# Fitting a minibinder to the dematin headpiece

The site on the headpiece (HP) domain of human dematin posed a problem of mixed chemistry. Tryptophan, leucine, methionine and phenylalanine lay among charged and polar side chains, so a binder had to cover greasy surface while accommodating groups that are costly to take out of water.

Target sequence: VLEQKIYPYEMLVVTNKGRTKLPPGVDRMRLERHLSAEDFSRVFAMSPEEFGKLALWKRNELKKKASLF

Starting minibinder, 83 residues: SEEEEEEEAAEEEELAELEQGDEEMRDAVADYRQMRSEFKALIRAARARGGAGVAKIRKMYRDMRAFSRDILQEMRERRAENS

Backbone model:
Amino acid sequence: VLEQKIYPYEMLVVTNKGRTKLPPGVDRMRLERHLSAEDFSRVFAMSPEEFGKLALWKRNELKKKASLF
Amino acid sequence: SEEEEEEEAAEEEELAELEQGDEEMRDAVADYRQMRSEFKALIRAARARGGAGVAKIRKMYRDMRAFSRDILQEMRERRAENS
Repeated sequence: VLEQKIYPYEMLVVTNKGRTKLPPGVDRMRLERHLSAEDFSRVFAMSPEEFGKLALWKRNELKKKASLF
Repeated sequence: SEEEEEEEAAEEEELAELEQGDEEMRDAVADYRQMRSEFKALIRAARARGGAGVAKIRKMYRDMRAFSRDILQEMRERRAENS
């Protein structure tokens, strides 16, 4: 069961080195699921439902641009 | 090309090893395979339209692949540290 722990966007950002200190209990492949609804909307400019309808390559591209991949 | 097929075969062996890890690793591998398949479809479609844009799509794939593999490696290392 996915536990939904919400963190500020700034705590979920991944650095270029790939050795970012992430909060405990985050899902590395689903960092965007740990965003509040407000931060999600601000970061992606779409709802989580709209985001989920995108092809995976596109979701990953958007997450990479937002430093969440 | 034959070089691309060899690279994918070697990659597939690595992914199969990673899949034997925990559920989080299996999900990450499944996502990686799906993304790879999606890019192959984009390239096929571009070739069917006369090939315009294939080089750009290949670059996008290579960039995303490199990024994704770094993440898989990070997850692998994190698991090893915790075992």

All structures and binding outcomes here were predicted by computer, and none was measured. Each step applied mutations to the best design so far, and the mutated residues were always the binder's.

## Around the target's aromatic residues

Step 1 made F39M in helix 2, replacing a phenylalanine that rested against the target's W57. Predicted binding was essentially unchanged, and the starting design stayed. Methionine also reached W57, suggesting that this contact did not require a ring.

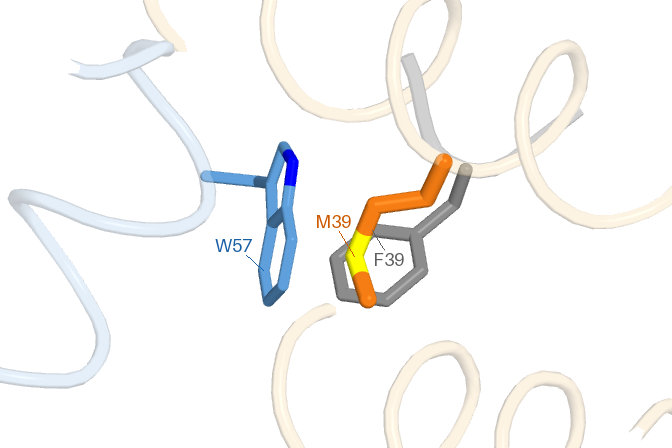
F39M beside target W57, with the old side chain gray, the new one orange and the target residue blue. Here and below, any dashes link polar atoms that lie close in one sampled model; the description keeps to bonds found in a majority of the models.

Step 2 paired F39M with F67G in helix 3, where phenylalanine had lain against the target's K64 and F69. The variant was expected to be a far weaker binder and was dropped. It could not be placed reliably on the target. Since F39M alone had mattered little, glycine was the likely cause: it offers no side chain for packing and tends to destabilize helices.

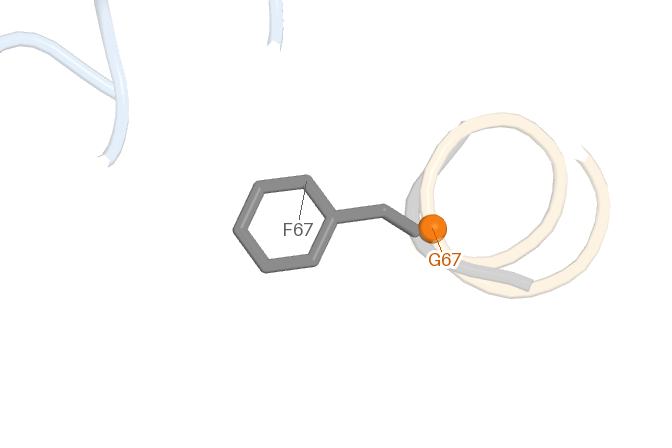
F67G, with the old binder overlaid on the new pose.

Step 3 changed the same phenylalanine through F67I alone. This was predicted to improve binding and was carried forward. Isoleucine met the same target residues, K64 and F69, so the contacts did not explain the gain; its smaller, branched shape may have fitted better.

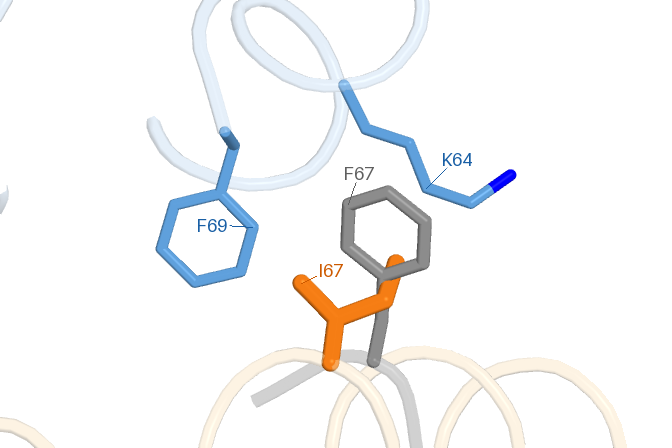
F67I with target K64 and F69.

## The polar rim and neighboring hydrophobic contacts

Step 4 combined D27N and D63E. The binder's D27 had only grazed the target's R30, and its D63 had no consistent partner. Binding was predicted to stay about level, and neither mutation was kept. N27 made no lasting contact and E63 merely brushed the target's K64, probably leaving both too peripheral to matter.

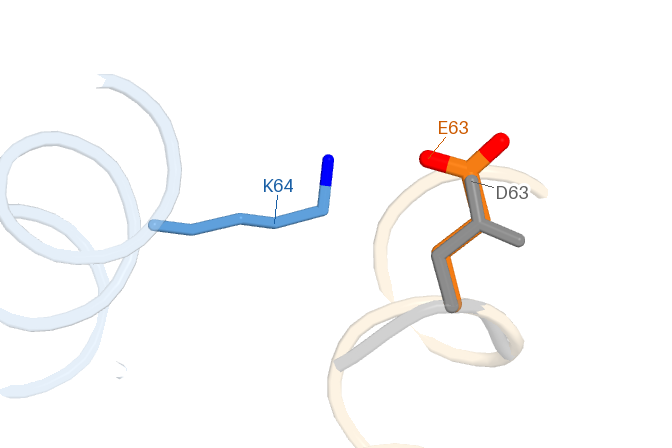
D63E with target K64.

Step 5 revisited F39M, at the contact with target W57, now with I67 in the binder. The predicted effect was negligible, so F39 remained. Methionine again lay against W57, and added contacts from the binder's D31 and M35 brought no evident benefit.

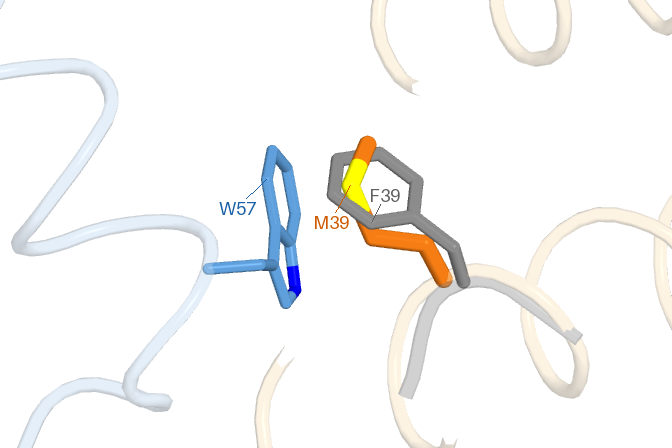
F39M with target W57.

Step 6 introduced D31Q and I71F. D31 had formed a salt bridge with the target's R30 and touched L56, while I71 had rested on the target's R28, M29 and F69. The pair was predicted to impair binding and was discarded. Glutamine kept L56 but lost the salt bridge, phenylalanine met the target's M29, L56, N60 and F69, and the binder shifted. Either the lost charge or the added bulk could have been responsible.

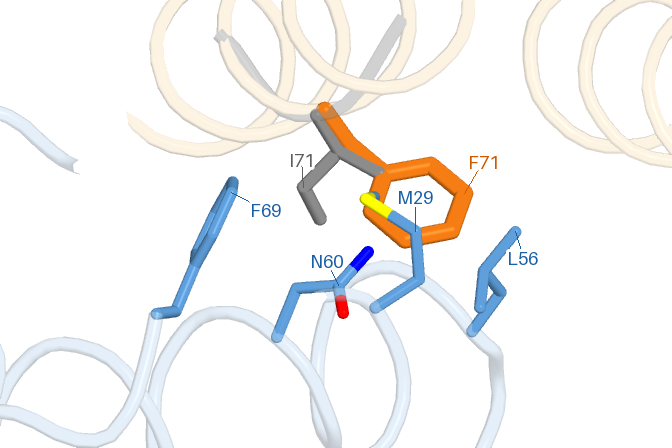
I71F with target M29, L56, N60 and F69, the old binder overlaid on the new pose.

## Along the target's W57 helix

Step 7 made M64Q and M75L in helix 3. M64 had touched the target's N60 and F69, and M75 the target's M29. Expected to be a stronger binder, this became the best design so far. Q64 retained methionine's contacts and formed hydrogen bonds to the target's N60, E61 and W57 backbone. L75 had no regular partner, while the binder's D63 gained a salt bridge with target K64. Glutamine has roughly methionine's reach but can both donate and accept hydrogen bonds, which plausibly suited this polar patch, although this step did not separate the two mutations.

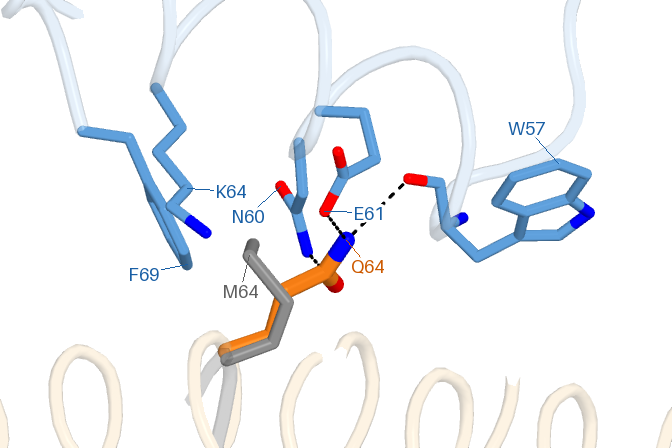
M64Q with target W57, N60, E61, K64 and F69.

Step 8 combined D27N, at a position without a stable contact, and F39M, against target W57. Predicted binding hardly moved, and neither was retained. N27 stayed unengaged and methionine preserved the W57 contact, consistent with the earlier tolerance at both positions.

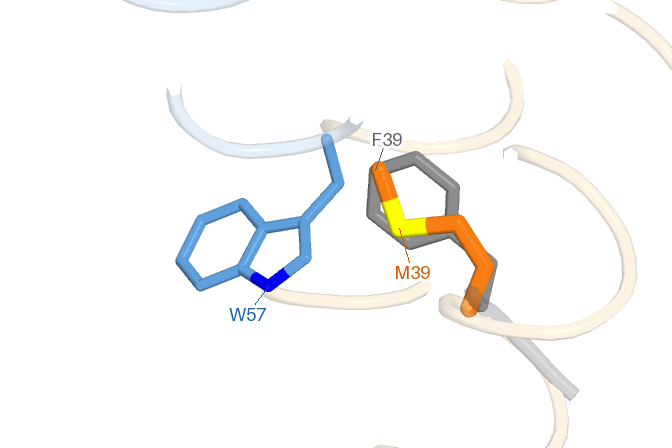
F39M with target W57.

Step 9 made E38P in helix 2. The glutamate had lain against the target's L56 and W57 and hydrogen-bonded to their backbone. The mutation was predicted to impair binding severely and was rejected. No dependable bound arrangement emerged. Proline could not reproduce those side-chain hydrogen bonds and, lacking a backbone amide hydrogen, may also have distorted the helix.

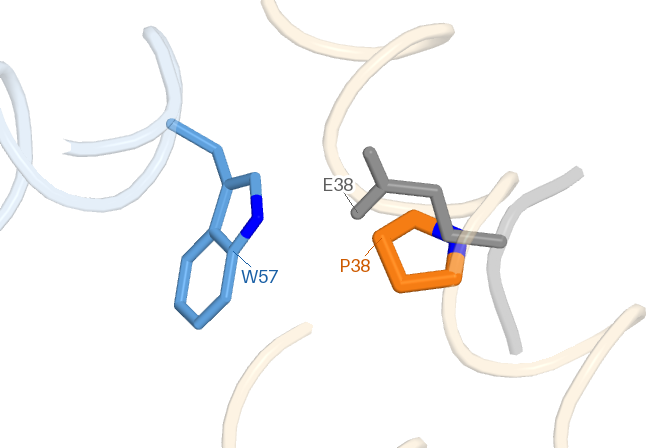
E38P with target W57, the old binder overlaid on the new pose.

Step 10, Q64S, shortened the residue that engaged the target's W57, N60, E61 and F69. A much weaker binder was expected, so Q64 stayed. Serine kept only the hydrogen bond to E61, and the binder moved, losing the contacts of its A28 and D31 with target M29. Polarity alone was apparently insufficient without glutamine's length.

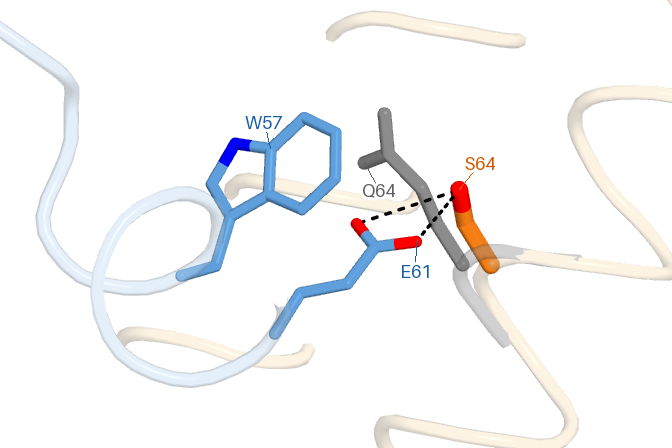
Q64S with target W57 and E61, the old binder overlaid on the new pose.

## From the target's arginines to F69

Step 11 brought S68Y and R78E. S68 had just skimmed the target's F69, and R78 had no persistent contact. Together they were predicted to improve binding, and both were kept. Tyrosine packed against the target's M29 and F69 and hydrogen-bonded to N60. E78 formed a salt bridge with target R28, as did the binder's E24. Fuller packing, better charge matching or both could have supplied the gain.

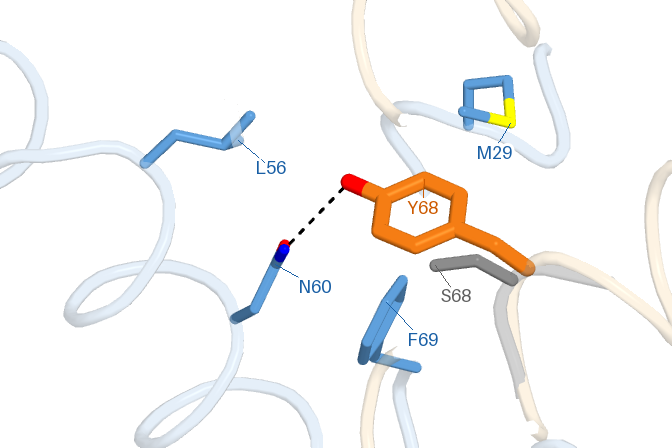
S68Y with target M29, L56, N60 and F69.

Step 12 restored two starting residues with Q64M and Y68S, replacing side chains that both hydrogen-bonded to target N60 and touched F69. The result was expected to be a weaker binder and was set aside. Methionine touched the target's N60, E61, K64 and F69 without hydrogen bonds, serine scarcely reached F69, and the binder's D63 lost its salt bridge. The missing polar interactions were a plausible cause, though neither mutation could be blamed alone.

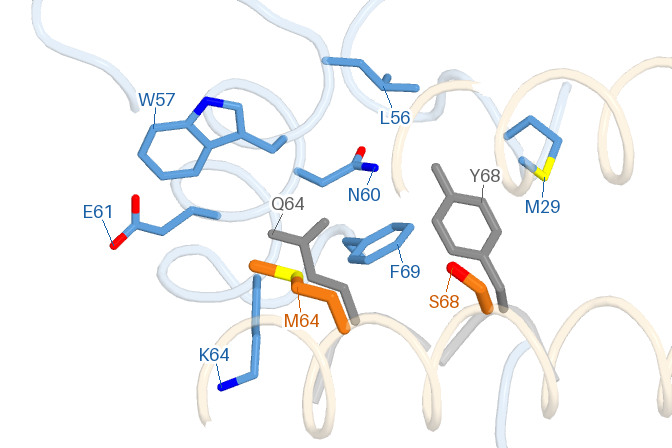
Q64M and Y68S with target M29, L56, W57, N60, E61, K64 and F69.

Step 13 made D31Y and Q34V. Both old residues had touched the target's L56, and D31 had also met M29 and formed the salt bridge with R30. No appreciable change in binding was predicted, and the pair was not adopted. The packing contacts survived, tyrosine hydrogen-bonded to R30, and the binder's D27 took over the salt bridge, perhaps compensating, although it also approached the target's like-charged D27.

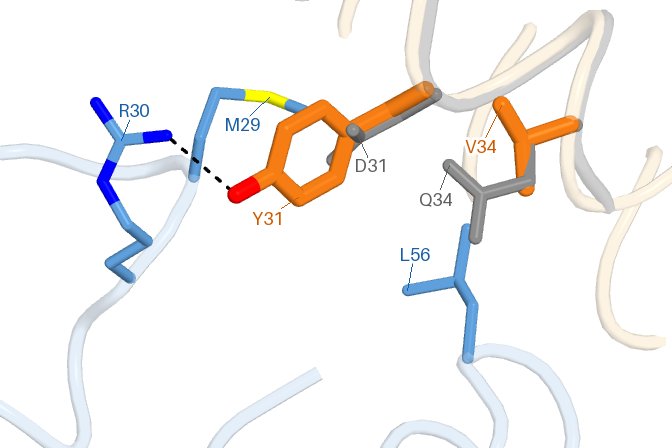
D31Y and Q34V with target M29, R30 and L56.

Step 14 combined Q64F, at the hydrogen bonds to target W57, N60 and E61, with I67E, where isoleucine had rested on target K64 and F69. This was predicted to impair binding greatly and was discarded. Phenylalanine offered only packing, while glutamate formed salt bridges with the target's R19 and K64 and still touched F69. Lost hydrogen bonds, or a charge placed against a hydrophobic ring, may have outweighed the new ion pairs.

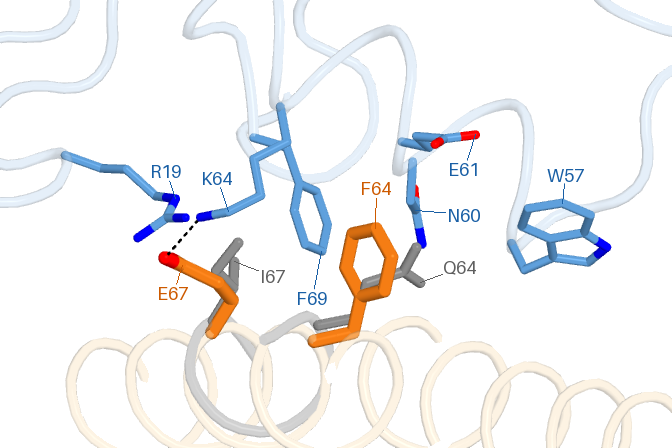
Q64F and I67E with target R19, W57, N60, E61, K64 and F69.

Step 15 made A28L and Y68N. Alanine had touched the target's M29, and tyrosine its M29, N60 and F69. The variant was expected to bind about equally well and was not kept. Leucine maintained the M29 contact, whereas asparagine only grazed F69. Either leucine offset the loss, or tyrosine mattered less than its contacts suggested.

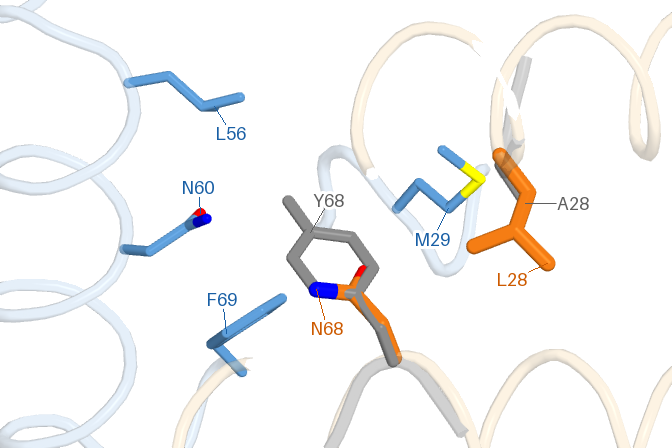
Y68N and A28L with target M29, L56, N60 and F69.

## The whole interface

The best design overall came from step 11 and carried M64Q, F67I, S68Y, M75L and R78E. It was expected to be a far stronger binder than the start, and its interface was modelled with confidence.

Final sequence: SEEEEEEEAAEEEELAELEQGDEEMRDAVADYRQMRSEFKALIRAARARGGAGVAKIRKMYRDQRAIYRDILQELREERAENS

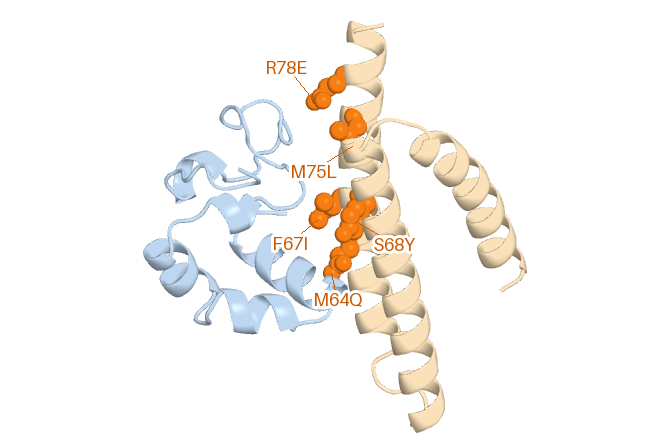
The final complex, with the target pale blue, the binder pale orange and side chains that differ from the start as orange spheres.

On binder helix 2, the predictions favored keeping E38 against the backbone of target L56 and W57, with phenylalanine or methionine at position 39. On helix 3, they favored glutamine's long, neutral, hydrogen-bonding side chain at 64 and hydrophobic isoleucine at 67. Tyrosine at 68 and glutamate at 78 were favored as a pair, with E78 joining the binder's E24 and E74 around target R28, though the need for tyrosine remained uncertain.

The predictions argued against proline at 38, serine at 64 and glycine at 67. Less certainly, because these came in combination, they also disfavored hydrophobic residues at 64, a negative charge at 67, and a bulky ring at 71 together with a neutral residue at 31.